# Shaping a minibinder against a DUF3489 protein

Let's begin with the surface our binder covers. The target, a DUF3489 domain-containing protein from Alphaproteobacteria, presents a helical face of small glycines and alanines, with a tryptophan and a histidine nearby and lysines and arginines around the edges.

Here is the target: MSRLHLSEPETKSKMVTKQQTLIDMLKRQQGATLDEIVEATGWQKHTARGAMSGALKKRLGHLISSEKEERGRVYRIEEA

And here is our 88-residue starting binder: SELESFFASDAATEKMVKKMPPEVAEMMKAAMDADDDEEAKAAIAKVAKKKKMKNALEAYKKAKKIAEKQPTPESIKWMLDMMEKVLQ

Folding the sequences together gives this model.
């Protein structure tokens, strides 16, 4: 397994998608801001928002929460 | 190719916004920089008031039909959902 190009979730094949990168970031205890998600995935803001709103909710049944914190609005996957 | 991941593409979103009725395209562009759903809805509402609510609603209904006829990026679906909450 190659781990040479990222300091966080690695990407080496079609099996590791930007969707999985997003899910991994949202499952962290600290969550992720939209800016952090954009930087990690390469998406624009609206693309990341769409992924969180549609695909994650509808496909995976995850409840995504957000809270305003000092570093910005932080998104997290809640265990539902 | 298979749809193992959700349909997320900045280029596909931009192309599809160009196909939308003008009122919808303006509402979508207004929502694009929002950090959350509440900001997106507020931005959409401002545009909808400027365009007159019934014109915005009529255009939204046309946009929904356009989206239903083709594979639609998740960003477009999200912006249409935000419009639905403002207009209906």
């Amino acid at each position: 397994m190659s781990r040479l190009h990222l300091s966080e979730p690695e990407t080496k094949s079609k099996m590791v998608t930007k969707q999985q990168t997003l899910i991994d970031m949202l499952k962290r205890q600290q969550g992720a801001t939209l800016d952090e998600i954009v930087e990690a995935t390469g998406w624009q803001k609206h693309t990341a928002r769409g992924a969180m709103s549609g695909a994650l909710k509808k496909r995976l049944g995850h409840l995504i929460s957000s809270e305003k914190e000092e570093r910005g609005r932080v998104y997290r996957i809640e265990e539902a | 190719s298979e749809l193992e991941s959700f349909f997320a593409s900045d280029a596909a979103t931009e192309k599809m916004v160009k196909k939308m009725p003008p009122e919808v395209a303006e509402m979508m562009k207004a929502a694009m920089d929002a950090d959350d759903d509440e900001e997106a809805k507020a931005a959409i509402a401002k545009v909808a008031k400027k365009k007159k609510m019934k014109n915005a609603l009529e255009a939204y209904k046309k946009a929904k039909k356009i989206a239903e006829k083709q594979p639609t990026p998740e960003s477009i679906k999200w912006m249409l959902d935000m419009m639905e909450k403002v207009l209906q």

The binder's F6 lies against target Q19, A51 and A55, while its fifth helix brings E74, S75 and W78 to the same face. Binder D35, D36 and D37 form salt bridges with target K45, R73 and R49, respectively.

All structures and outcomes here are computed rather than measured, so real binding may differ. At each step we apply swaps to the working design, our best so far, and compare the two.

## 1. F6→Q and A34→V

We start with two loop swaps, F6→Q and A34→V, and predicted binding is reduced. Glutamine gives up the ring's contacts with target Q19, A51 and A55, and binder A8 leaves target W43. Position 34 stays peripheral. Lost hydrophobic packing is the likely cost.

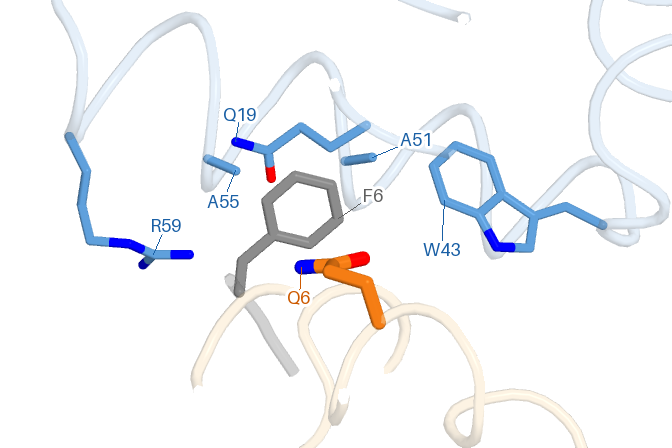
F6→Q near target Q19, A51 and A55, with the old binder overlaid on the new pose (old side chain gray, new orange, target residues blue). Throughout, dashed lines are the polar contacts of just the one model drawn; the description keeps to bonds found in a majority of the models.

## 2. F6→L and D36→F

With F6→L and D36→F, computed binding goes down sharply. The binder can no longer be placed reliably. Leucine is smaller than the original ring, and phenylalanine cannot form the salt bridge to target R73; either might matter.

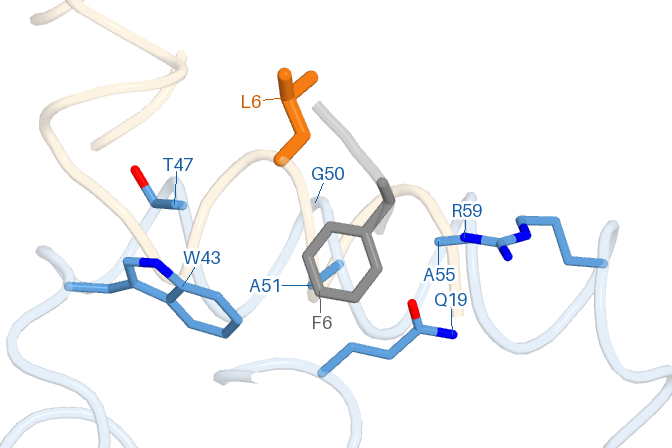
F6→L, overlaid on the earlier pose, near target Q19, A51 and A55.

## 3. A48→I and S75→A

Next come A48→I in helix 3 and S75→A in helix 5, and predicted binding is improved. Position 48 has no lasting target contact. Alanine 75 rests against target H46 as serine did, and binder M79 joins it there while T13 leaves. A small nonpolar group may suit that ring, but we cannot separate the swaps. We keep both.

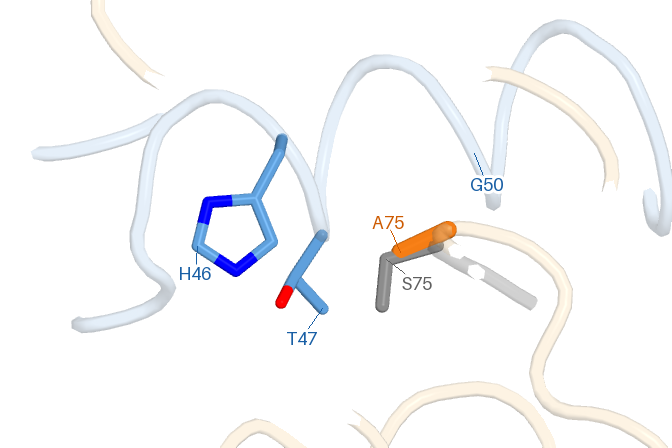
S75→A beside target H46, T47 and G50.

## 4. L3→E and A8→F

L3→E and A8→F, in the opening loop, give a better predicted binder. Position 3 stays off the target. Alanine 8 reached only target W43, whereas phenylalanine also meets Q19, T47, A51 and A55. The ring plausibly fills space left open by those small alanines. Both swaps enter the working design.

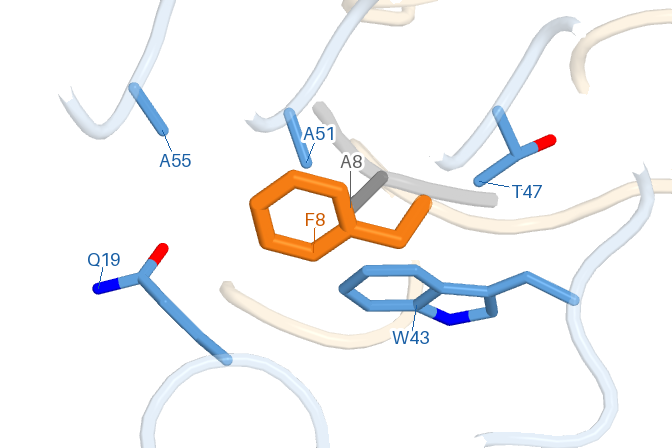
A8→F among target Q19, W43, T47, A51 and A55.

## 5. K77→P and D81→E

Now helix 5 receives K77→P and D81→E, and computed binding goes up. Neither residue at 77 holds a target contact, and glutamate 81 preserves the salt bridge to target K58. Binder E74 gains packing and a backbone hydrogen bond at target A55, while binder M79 leaves target H46. Perhaps the helix settles differently. We carry both forward.

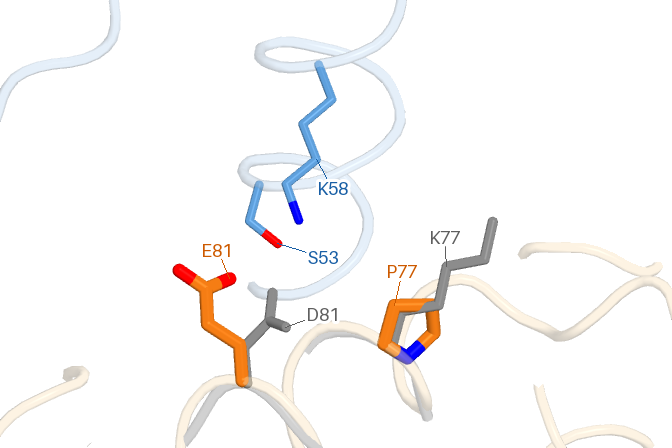
D81→E and K77→P with target S53 and K58.

## 6. D36→E and E74→D

After D36→E and E74→D, predicted binding is essentially unchanged. The acids retain their salt bridges, to target R73 and R59 respectively, suggesting that charge matters more here than length. The working design stays as it is.

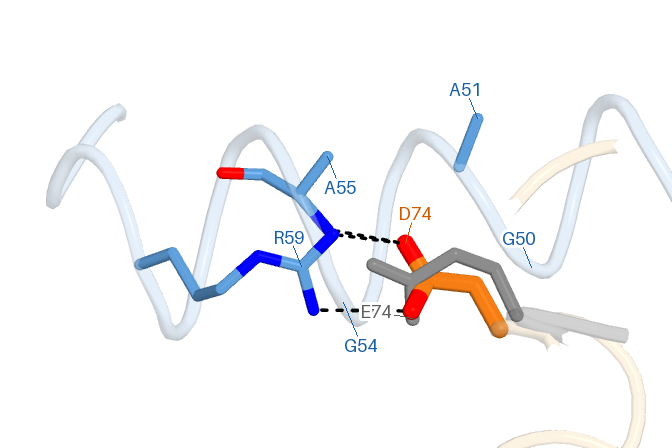
E74→D near target G50, G54, A55 and R59.

## 7. M32→F and D36→E

Pair M32→F with D36→E, and we get a much poorer predicted binder, with no dependable placement. Methionine 32, in helix 2, sat against target H46. Since D36→E was tolerated in step 6, we suspect the rigid ring fits badly where a flexible chain lay.

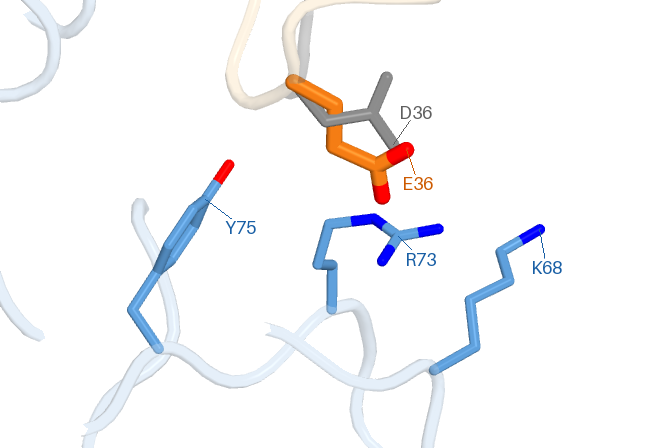
D36→E, overlaid on the earlier pose, near target K68, R73 and Y75.

## 8. F8→E and E74→Q

F8→E and E74→Q greatly reduce predicted binding. Of its target partners, position 8 retains only W43. Glutamine 74 loses the salt bridge to target R59 and hydrogen-bonds to the backbone of T47 instead of A55. Losing the ring and losing the charge pair probably both hurt.

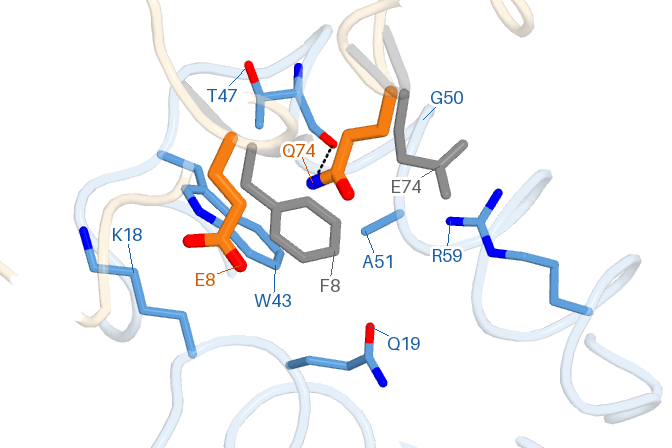
E74→Q and F8→E with target W43, T47, A51 and R59.

## 9. F8→L and D33→E

With F8→L and D33→E, computed binding holds about level. Leucine still covers target Q19, W43 and A51, and its backbone hydrogen-bonds to W43, so an aliphatic group seems able to serve here. Either acid at 33 only grazes target K45. We adopt neither swap.

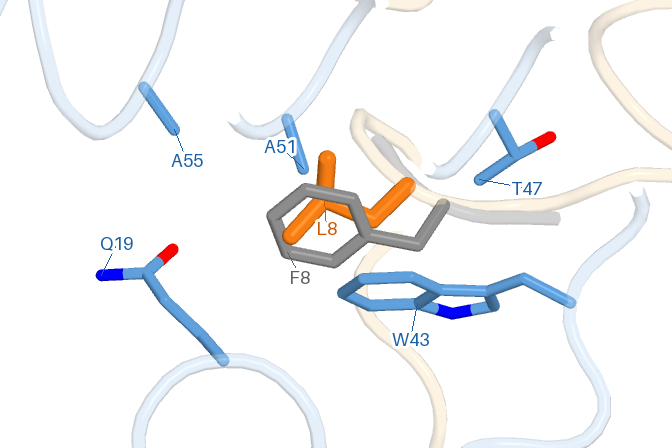
F8→L beside target Q19, W43 and A51.

## 10. F8→Y and E81→D

F8→Y and E81→D leave predicted binding roughly unchanged. Tyrosine preserves most of the ring's contacts and adds a hydrogen bond to target Q19, while aspartate still pairs with target K58. Binder E74 loses its hydrogen bond to target A55, possibly offsetting the gain. Neither swap is kept.

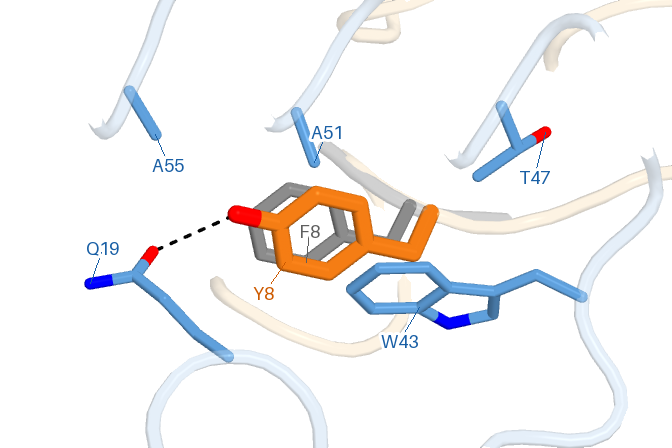
F8→Y near target Q19, W43, T47 and A51.

## 11. E2→K and A34→H

We turn to E2→K and A34→H, and computed binding stays about the same. Position 2 loses a faint contact with target M15, and position 34 still just brushes target L34 and K45. These loop positions appear to contribute little, and we move on without the swaps.

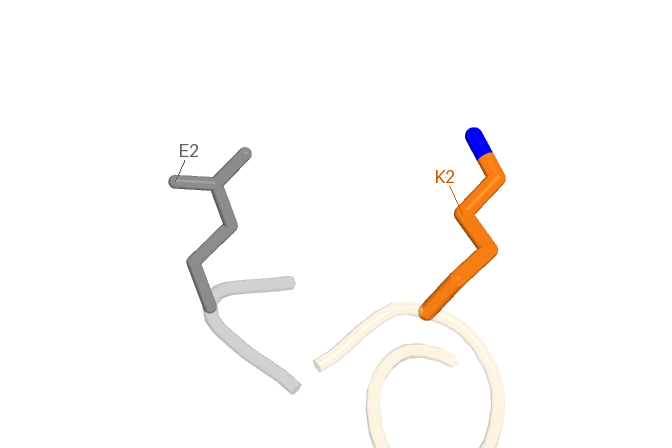
E2→K, with the old binder overlaid on the new pose and no target residue close enough to draw.

## 12. F8→Y and D33→I

Combining F8→Y with D33→I reduces predicted binding. Tyrosine again hydrogen-bonds to target Q19, and binder E74 again loses its bond to target A55. Step 10 tolerated that, which points toward isoleucine 33. It removes an acid near target K45, although that contact is marginal before and after.

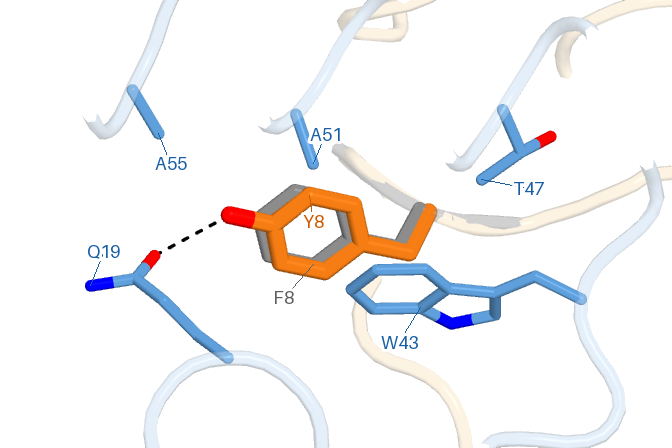
F8→Y among target Q19, W43, T47, A51 and A55.

## 13. S5→F and F8→G

S5→F and F8→G make a far poorer predicted binder. Glycine leaves only a glancing contact with target T47, and the new ring at 5 finds no partner. Binder F7 moves onto target Q19, W43 and A51, but apparently cannot make up for the missing side chain.

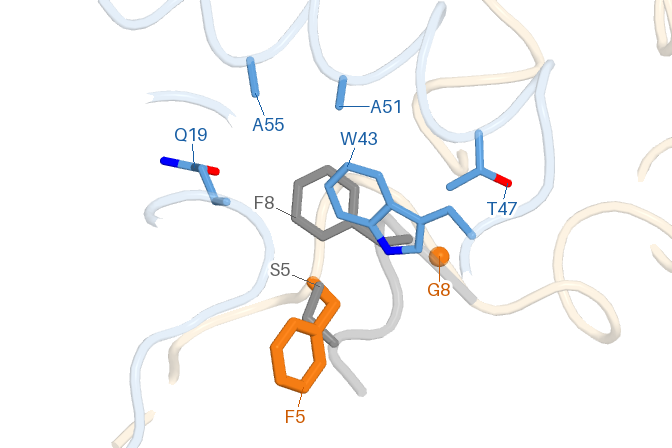
F8→G and S5→F with target Q19, W43, T47 and A51.

## 14. E2→R and A75→H

With E2→R and A75→H, computed binding falls steeply, and the binder's placement becomes uncertain. Position 2 accepted a positive charge in step 11, so suspicion falls on histidine 75, which may be too bulky beside target H46.

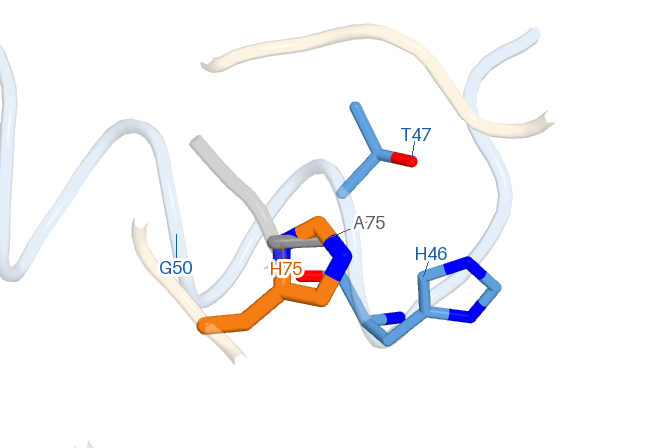
A75→H beside target H46, T47 and G50.

## 15. S1→A and D33→E

Predicted binding is reduced by S1→A and D33→E. Position 1 loses a fleeting touch with target M15, and position 33 remains at the fringe of target K45. These contacts don't explain the drop.

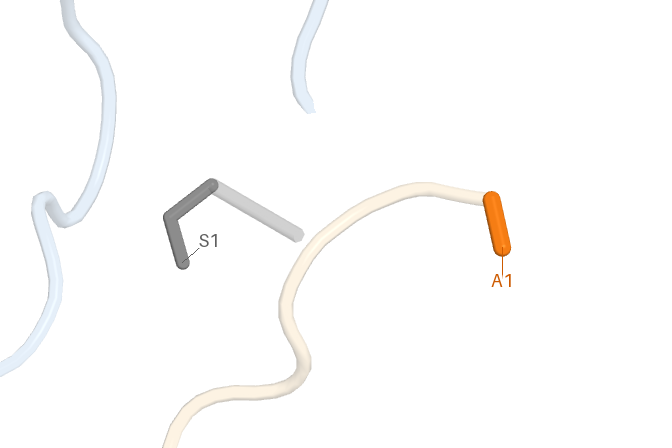
S1→A, with the old binder overlaid on the new pose and no target residue within drawing range.

## 16. F8→G and W78→M

Now take F8→G and W78→M: computed binding goes down a long way. Position 8 disengages and the binder shifts. Methionine meets target H46, R49 and G50 as tryptophan did, though with less surface to offer. Given step 13, glycine could account for much of the loss.

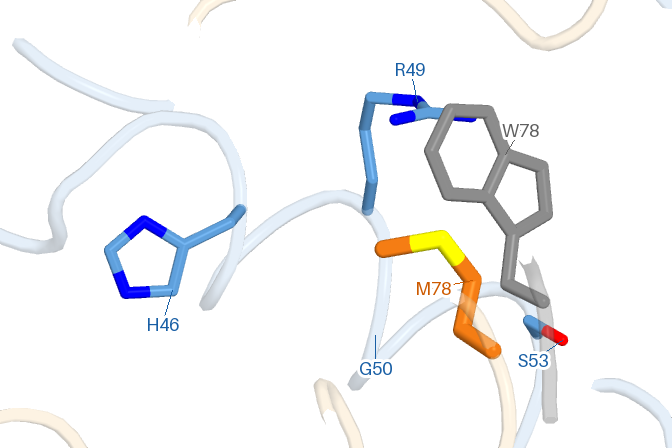
W78→M against target H46, R49, G50 and S53.

## 17. E4→A and M32→L

E4→A with M32→L yields a poorer predicted binder. Alanine drops light contacts with target K18 and W43, and binder F8 loses target A55. Leucine stays against target H46 and even adds a hydrogen bond through its own backbone, so the cause is unclear.

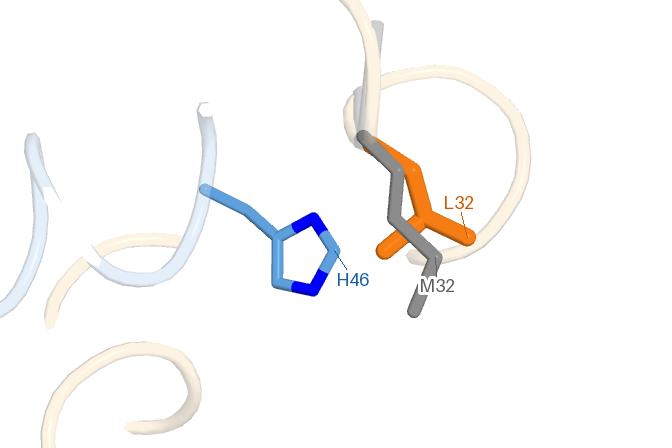
M32→L beside target H46.

## 18. D36→S and E81→F

After D36→S and E81→F, predicted binding is greatly reduced. Serine hardly reaches target R73, and phenylalanine makes no lasting contact. The salt bridges to target R73 and K58 vanish together, which probably explains the loss, though we cannot apportion it.

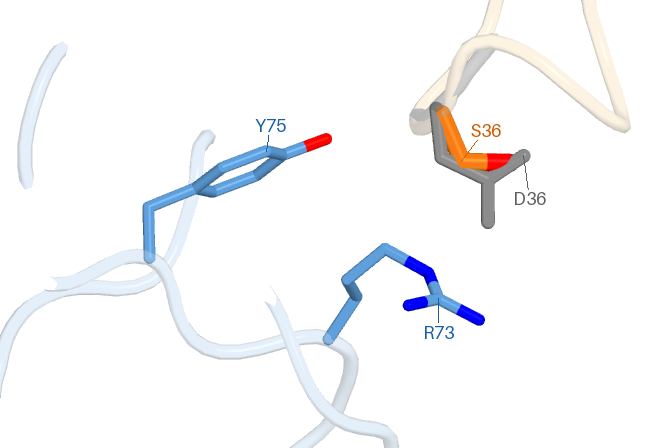
D36→S near target R73 and Y75.

## 19. S1→L and D36→W

S1→L and D36→W send computed binding far down, leaving no trustworthy pose. Tryptophan cannot replace the charge that paired with target R73, a plausible cause, since every variant lacking an acid at 36 fares badly.

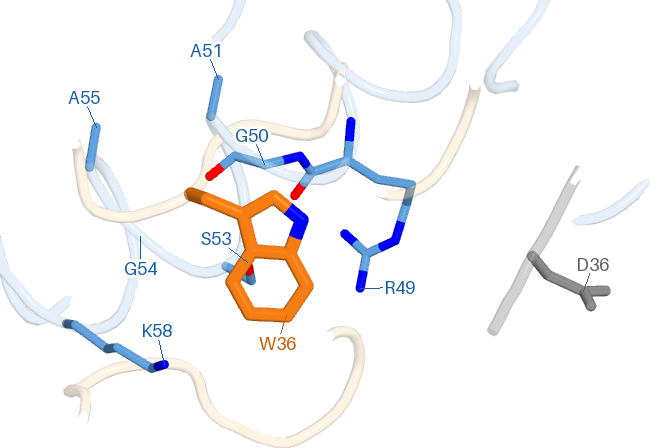
D36→W, overlaid on the earlier pose, with target R49, G50, S53 and K58.

## What this target wants

Our best design comes from step 5 and is a far better predicted binder than the start. It carries L3→E, A8→F, A48→I, S75→A, K77→P and D81→E.

Here is its sequence: SEEESFFFSDAATEKMVKKMPPEVAEMMKAAMDADDDEEAKAAIAKVIKKKKMKNALEAYKKAKKIAEKQPTPEAIPWMLEMMEKVLQ

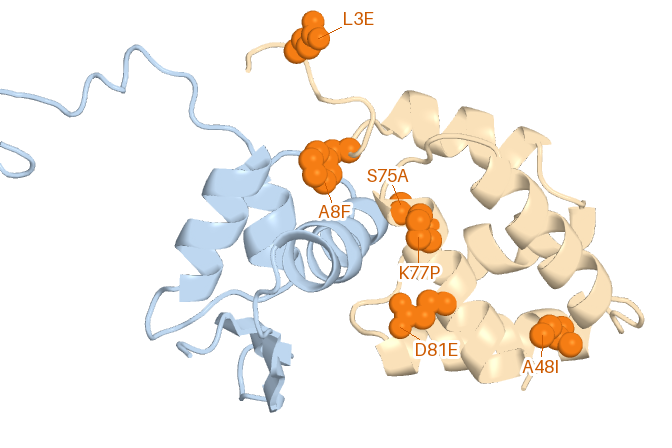
The final complex, with the target pale blue, the binder pale orange and side chains that differ from the start as orange spheres.

Because swaps come in pairs, our lessons about single positions are inferences. The predictions favor a sizeable hydrophobic side chain at binder position 8, covering target Q19, W43 and A51: phenylalanine, with leucine or tyrosine as apparent alternatives. Around target H46, they favor methionine at 32, a small residue at 75 and the retained tryptophan at 78.

They also favor acids at binder 36, 74 and 81, facing target R73, R59 and K58, where either aspartate or glutamate seems to serve. Binder D10, D35 and D37, never varied, complete the interface at target T47, K45 and R49. For predicted binding, avoid glycine or a charge at 8, bulky rings at 32 or 75, and swaps that leave the target's basic edge without its acidic partners.